# Mutational analysis of a minibinder against a Nakamurella TetR family regulator

The target is a TetR family transcriptional regulator from Nakamurella.

Target sequence: MHVVAPGGLREAKKKATREQLTSAARRLTLEHGLDAVTVEMICLEVGVSVRTFHNYFPTKDDALAGDQPTFGDEAAARRFVAGGPTGALLPDLLELMDPSATVQDVDRAELHLAHAVVLREPRVLARQLAHAMAQEDRIAGLIAERRSLPAADAACRTVSAVALAILRRSVTDWVTADDDSPLRPHLDAGLAVAMTELGPDPTASREPSPVCPTTQERP

Starting binder sequence: MSSKSFSSKSIAILFFFFSFFIQQSFKLALSSSNASDDDIDDLFDSAFDLYDDIFDVLDNDDDDSREKIKDIFDKLDDVIEDFLESV

Predicted starting complex, target first:
């Protein structure tokens, strides 16, 4: 038996309730069609009030889509904006984008429901795509906040795009590896390659400065 | 060959990224203001097919699942490339 802190129990109950609302929304939609499902029907099945429903989801379409993947939770985002965890932008950004610590094991029954709903209700896929469209902007915005900028500029968007490219390659390498390794070493390897190949060229020097000693040796 | 099977955690991580990469790729493709309604419908149809494909691979999880998933990621790239060429 594990003793759960009061805040931990409250968060666990919130998570369970959110999952129950999503599961009920999906089951009812597959049975009756989306237009026939009301927030009240979902609430009755779960045993919560409509007010409680709206604490979790603005609309039934949001409940149907469920929690969408995000890069980093609120605490991770605050840590990143504060300049952490290491102080180096790209490594810190890729750590923010690694879901390994926050992603829960998949419930295959719920995965089947989610899949069936997406295929039958185009509005759900459209909402998922809108969420993804917001994620790149969110990442660029977090970079801007870290840099004390009022809004993301082209440099923020470029760093975000580079991080996403490294991530995409690292996940592909992870999937195709002929072993059971975790994701993180592949992210680390992808970052290392990018830093070596795209970082400052160690064989290149700055353009000669106006004053440059050419033959100074120290004893 | 048990080293080729995906753990439950790895499946969850893979679905997180696959869903995100589809959605991100669509954001890039749909940023083209010239796409017709028919072009957009074709893109959605292709995305549904890819989503269905990766679900089937992960649900059946066998010795060649990793190669199949790589092929699905390659198909996603091809779908986006074909869409951008058509609009």
């Amino acid at each position: 038996m594990h003793v759960v802190a009061p805040g931990g129990l409250r968060e666990a109950k919130k998570k369970a309730t959110r999952e129950q609302l999503t599961s009920a929304a999906r089951r009812l939609t597959l049975e009756h069609g989306l237009d026939a499902v009301t927030v009240e029907m979902i609430c009755l099945e779960v045993g919560v009030s409509v007010r409680t429903f709206h604490n979790y989801f603005p609309t039934k379409d949001d409940a149907l889509a469920g929690d969408q993947p995000t890069f980093g939770d609120e605490a991770a985002a605050r840590r990143f904006v504060a300049g952490g965890p290491t102080g180096a932008l790209l490594p810190d950004l890729l750590e923010l984008m690694d879901p390994s610590a926050t992603v829960q094991d998949v419930d295959r029954a719920e995965l089947h429901l989610a899949h069936a709903v997406v295929l039958r209700e185009p509005r759900v896929l459209a909402r998922q795509l809108a969420h993804a469209m917001a994620q790149e902007d969110r990442i660029a915005g977090l970079i801007a906040e870290r840099r004390s900028l009022p809004a993301a500029d082209a440099a923020c968007r470029t760093v975000s795009a580079v991080a996403l490219a490294i991530l995409r390659r690292s996940v592909t390498d992870w999937v195709t590896a002929d072993d059971d390794s975790p994701l993180r070493p592949h992210l680390d390897a992808g970052l290392a390659v990018a830093m070596t190949e795209l970082g400052p060229d160690p064989t290149a020097s700055r353009e000669p400065s106006p004053v440059c000693p050419t033959t100074q040796e120290r004893p | 060959m048990s080293s080729k099977s995906f753990s439950s955690k790895s499946i969850a991580i893979l679905f997180f990224f696959f869903s995100f990469f589809i959605q991100q790729s669509f954001k890039l493709a749909l940023s083209s203001s010239n796409a017709s309604d028919d072009d957009i419908d074709d893109l959605f149809d292709s995305a549904f097919d890819l989503y269905d494909d990766i679900f089937d691979v992960l649900d059946n999880d066998d010795d060649d699942s990793r190669e199949k998933i790589k092929d699905i990621f390659d198909k996603l790239d091809d779908v986006i490339e074909d869409f951008l060429e058509s609009v």

All structures and binding effects described here are computed predictions, not laboratory measurements.

## Round 1: S3N, K27S

Binder S3, in a loop, grazes target D180, while K27 on helix 1 forms salt bridges with target E136 and D137. The variant is predicted to be about as good a binder as its parent, the starting design, which is retained. N3 only brushes target D178 to D180. S27 hydrogen-bonds to the backbone of target L129 and rests against M133, which may offset the lost salt bridges.

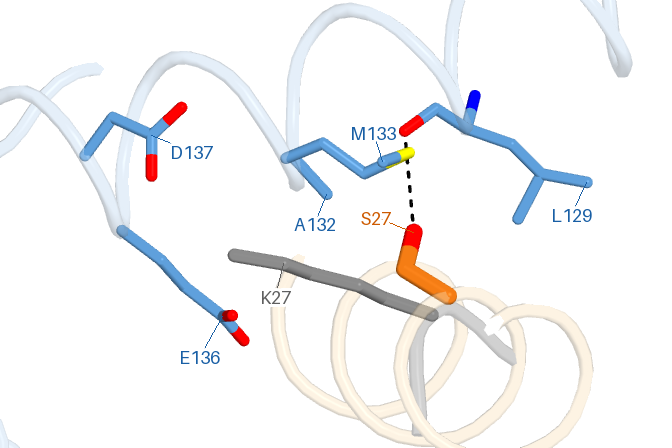
K27S, with the old side chain gray, the new one orange, and target L129, A132, M133, E136 and D137 blue. These views use one predicted model apiece and draw its polar contacts as dashes; the text counts only contacts that most of the models share.

## Round 2: L30Q, K70V

Binder L30 on helix 1 has no stable contact, and K70 on helix 3 lies against target T176. In the model, this variant binds about as strongly as the parent and is not adopted. Q30 skims target M133 and V70 meets target T172, suggesting that the lysine's charge is dispensable.

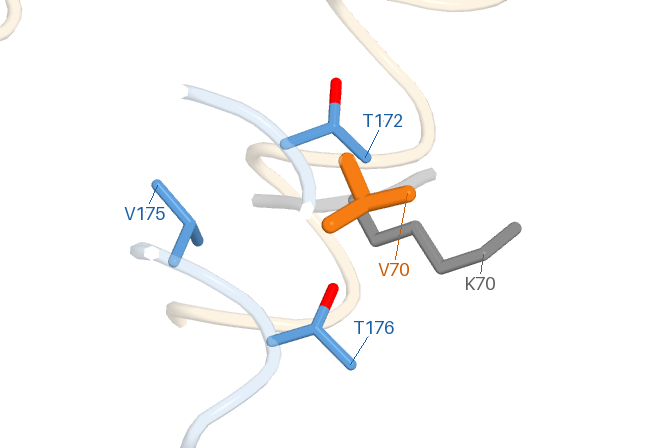
K70V with target T172, V175 and T176.

## Round 3: F26L, S46D

Binder F26 on helix 1 lightly touches target L129, and S46 on helix 2 has no consistent partner. The variant is predicted to bind about equally well, so the parent stands. L26 remains marginal and D46 unengaged, which probably explains the tolerance.

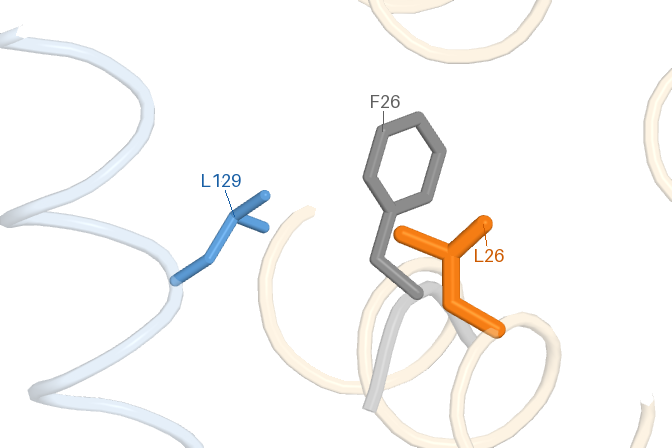
F26L beside target L129.

## Round 4: F44W, F55Y

On binder helix 2, F44 covers target L125 and L129, and F55 covers target L111 and H115. Given these mutations, the variant is expected to roughly equal the parent, which is kept. Both new rings preserve these contacts, and W44 adds target A126. Each site appears to accept another aromatic side chain.

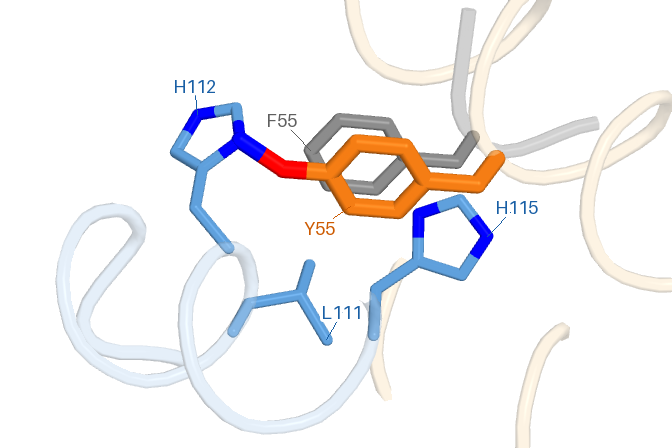
F55Y with target L111, H112 and H115.

## Round 5: K9I, F17E, L58P, R66T

Binder F17 on helix 1 sits among target P99, L167, V171 and L183. Binder K9 hydrogen-bonds to the target's S100 backbone, and the L58 backbone to target R108. Binder R66 bonds to the target backbone at V175 and D179 and pairs with D180.

Together, the mutations greatly reduce predicted affinity and are discarded. The complex cannot be modelled with confidence. Plausible causes include a carboxylate in a hydrophobic site and a proline in helix 2, but neither is tested alone.

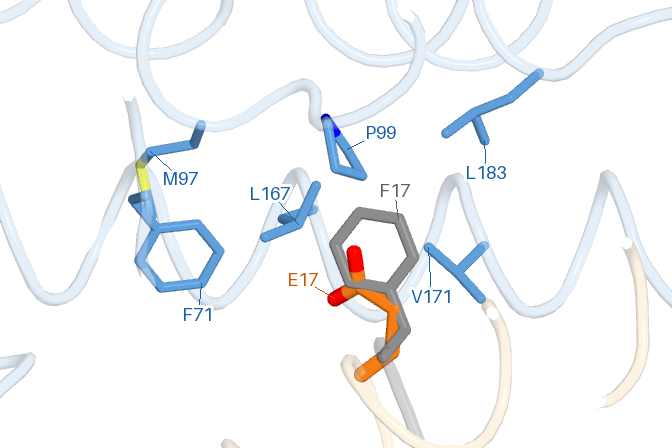
F17E, with the variant laid onto the parent's pose, among target F71, M97, P99, L167, V171 and L183.

## Round 6: I13V, F16M, Q24L, L76F

On binder helix 1, I13 contacts target P99, S100, V103 and W174, and F16 contacts target P69, T70, F71 and P99. Binder Q24 grazes target E136 and L164, and L76 on helix 3 grazes target R168. The prediction is weaker binding, and the parent stays.

The mutated positions keep their partners, and M16 adds target V103. However, binder F17 loses target P99, L167 and L183 while gaining R168, so the cost may come indirectly from unseating that ring.

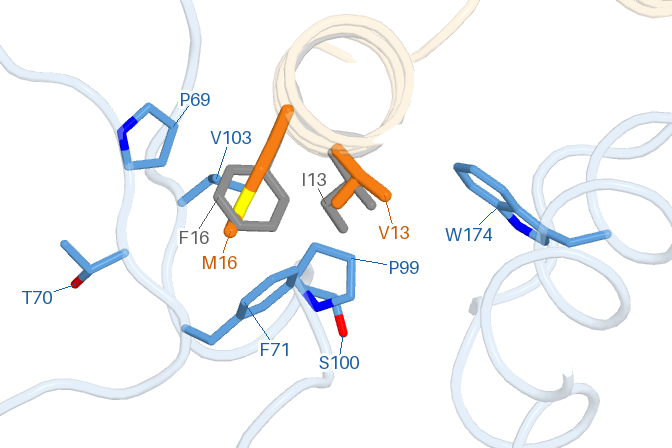
F16M and I13V with target P69, T70, F71, P99, S100, V103 and W174.

## Round 7: L14E, Q24W, F73L, L76A

Binder L14 on helix 1 lies against target W174 and V175, and F73 on helix 3 against target V171 and T172. Binder Q24 and L76 make only glancing contacts. The variant is predicted to be a far worse binder than the parent and is dropped. No reliable binding geometry emerges. Adding charge and removing bulk beside a largely nonpolar target surface may both contribute, as may crowding by W24.

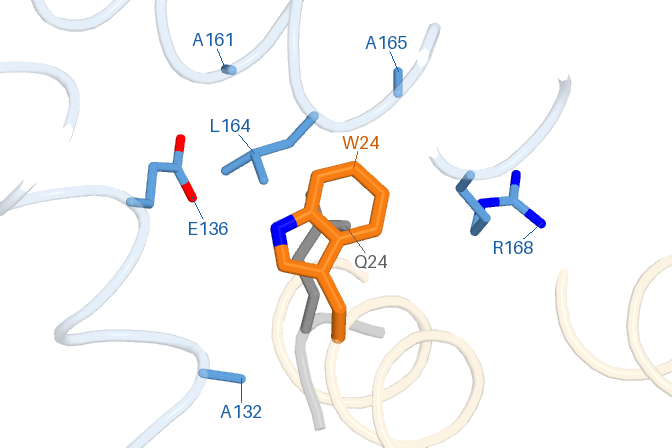
Q24W with target A132, E136, A161, L164, A165 and R168.

## Round 8: I11R, F16N

On helix 1, binder I11 touches target V106, while F16 spans target loop residues P69 to F71 and P99. As modelled, this variant binds more weakly than the parent and is set aside. R11 lies near the like charge of target R108, and N16 retains only target P69. Repulsion and lost nonpolar packing are both plausible costs.

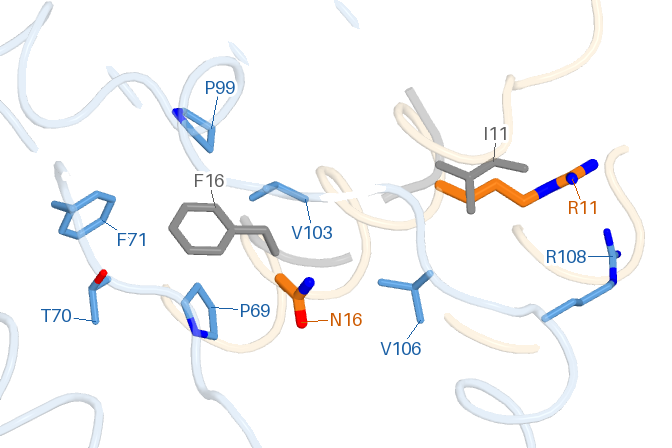
F16N and I11R with target P69, T70, F71, P99, V103, V106 and R108.

## Round 9: S19K, F20D, Q23G, L58A

On binder helix 1, S19 has no stable partner, F20 contacts target F71, Q135 and L164, and Q23 contacts target L129 and A132. The binder's L58 backbone hydrogen-bonds to target R108. The variant is predicted to bind better and becomes the parent.

K19 lies along target L125, Q128 and L129 and hydrogen-bonds to Q128. D20 keeps only target F71, G23 makes faint contacts, and A58 disengages, while binder S8 now bonds to target R108. Lysine's long aliphatic stem and polar tip may outweigh the losses, although its contribution is not isolated.

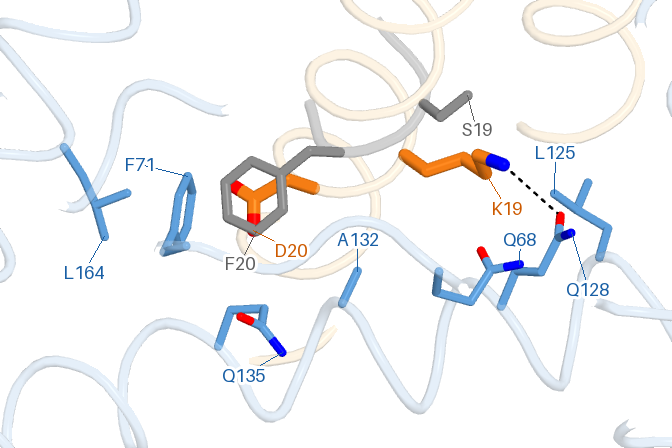
F20D and S19K with target Q68, F71, L125, Q128, A132, Q135 and L164.

## Round 10: K27M, F48M

In the new parent, binder K27 touches target M133 and pairs with D137, while F48 on helix 2 covers target V118, L119, P122 and L125. Given these mutations, binding is expected to fall short of the parent, which is retained. M27 keeps target M133 without the salt bridge, and M48 loses target P122. Since K27S is tolerated in round 1, losing the ring is the likelier cause, though the backgrounds differ.

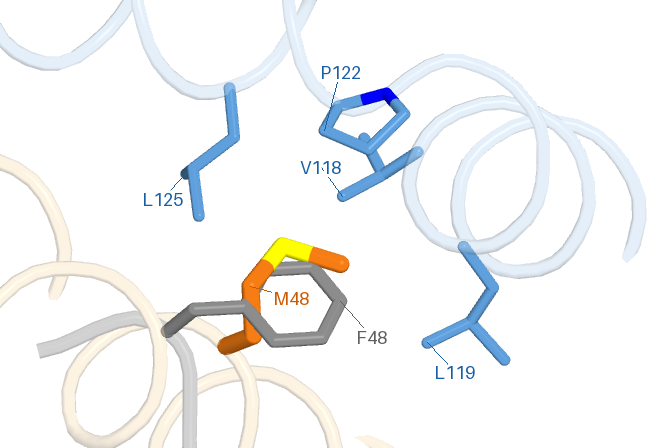
F48M with target V118, L119, P122 and L125.

## Round 11: I13Q, F15L

On helix 1, binder I13 contacts target S100, V103 and W174, while F15 has no persistent contact in this parent. The pair enhances predicted affinity and is carried forward.

Q13 contacts target P99, V103 and W174, and L15 remains unengaged. Binder F16, F26 and D52 gain packing against target V103, M133 and H115, respectively. Glutamine's reach may suit this loop-lined site, but the contacts do not show which mutation is responsible.

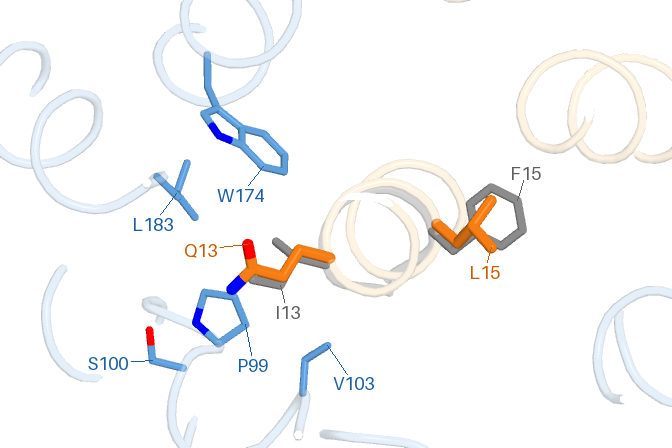
I13Q and F15L with target P99, S100, V103, W174 and L183.

## Round 12: F21A, Q24S, D52T, F73A

Binder F21 on helix 1 rests on target R168 and V171, and F73 on target V171, T172 and V175. Binder Q24 hydrogen-bonds to the target's A132 backbone, and D52 on helix 2 to target H115. The computed result is much weaker binding, leaving the parent in place.

A21, T52 and A73 scarcely reach the target. S24 bonds to target R168, which apparently cannot compensate for losing two rings and the histidine hydrogen bond.

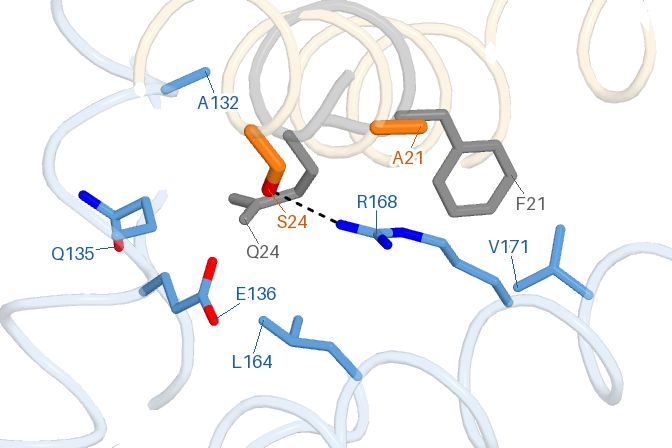
Q24S and F21A with target A132, Q135, E136, L164, R168 and V171.

## Round 13: S2N, K4R

In the binder's N-terminal loop, S2 has no lasting contact and K4 forms a salt bridge with target D178. The variant is predicted to be about as good a binder as the parent, which is kept. Neither new residue engages the target steadily, suggesting that this bridge contributes little.

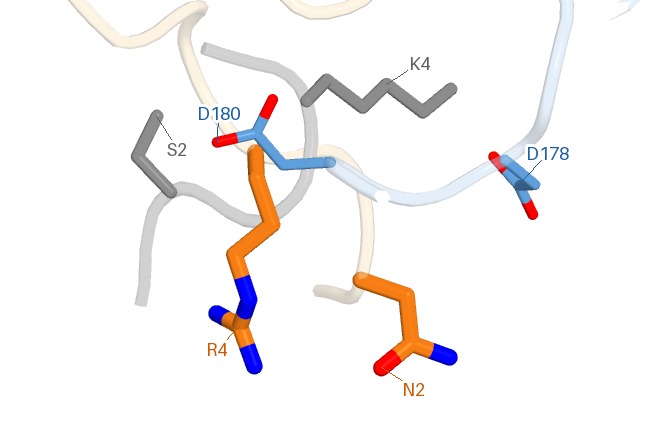
K4R and S2N with target D178 and D180.

## Round 14: F55V, I69K

Binder F55 covers target L111, H112 and H115, and I69 on helix 3 meets target V175. In the model, this variant binds more weakly than the parent and is rejected. V55 loses target H112, and K69 only grazes target V175. Reduced nonpolar coverage at either site could be responsible.

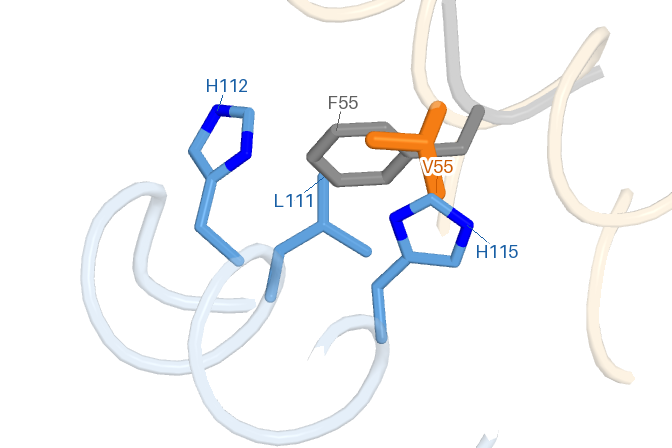
F55V, with the old binder laid onto the new pose, beside target L111, H112 and H115.

## Round 15: S7A, L76M

Binder loop residue S7 brushes target R108 and D180, and L76 brushes target R168. The variant is predicted to bind worse, so the parent stands. A7 disengages and M76 stays marginal, which hardly explains the result. The effect may be indirect, as binder F6 and I11 lose target R108 and binder Q13 loses target W174.

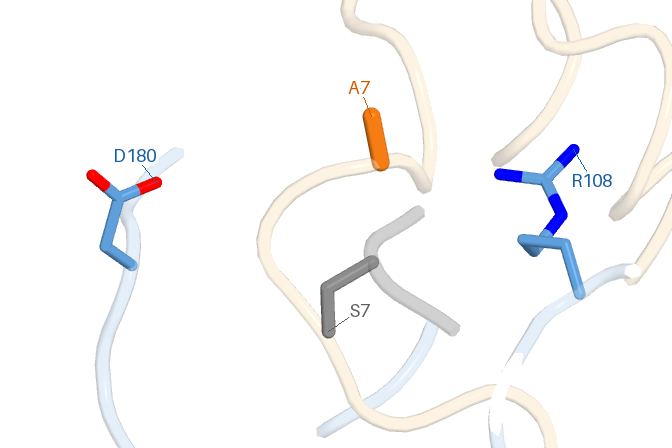
S7A with target R108 and D180.

## Final design

The best design carries S19K, F20D, Q23G and L58A from round 9, plus I13Q and F15L from round 11. It is predicted to bind far better than the starting design.

Final binder sequence: MSSKSFSSKSIAQLLFFFKDFIGQSFKLALSSSNASDDDIDDLFDSAFDLYDDIFDVADNDDDDSREKIKDIFDKLDDVIEDFLESV

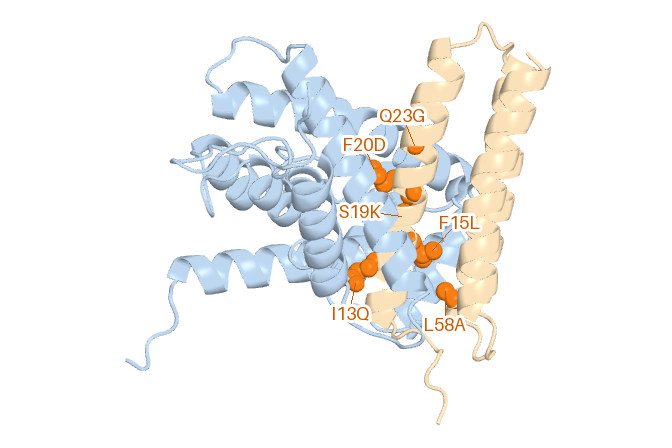
The final complex, with the target pale blue, the binder pale orange and the side chains that differ from the start as orange spheres.

## What the predictions favor

The predictions favor large nonpolar side chains on all three binder helices. Binder F16 covers the target loops around F71 and P99. Binder L14, F17, F21, I69 and F73 cover the target helix from L167 to V175, while binder positions 44, 48 and 55 place aromatic rings along target L111 to L129. Tryptophan at 44 and tyrosine at 55 are tolerated.

Around this packing, the favored design places long polar side chains at 13 and 19, and aspartates at 52, 59 and 77 facing target H115, R108 and R168, respectively. The salt bridges of binder K4 and K27 appear replaceable.

Because mutations come in groups, individual effects remain inferences. The predictions argue against charge at binder positions 14, 17 and 69, arginine at 11 beside target R108, proline in helix 2, and removal of the binder's rings at 16, 21, 48, 55 and 73.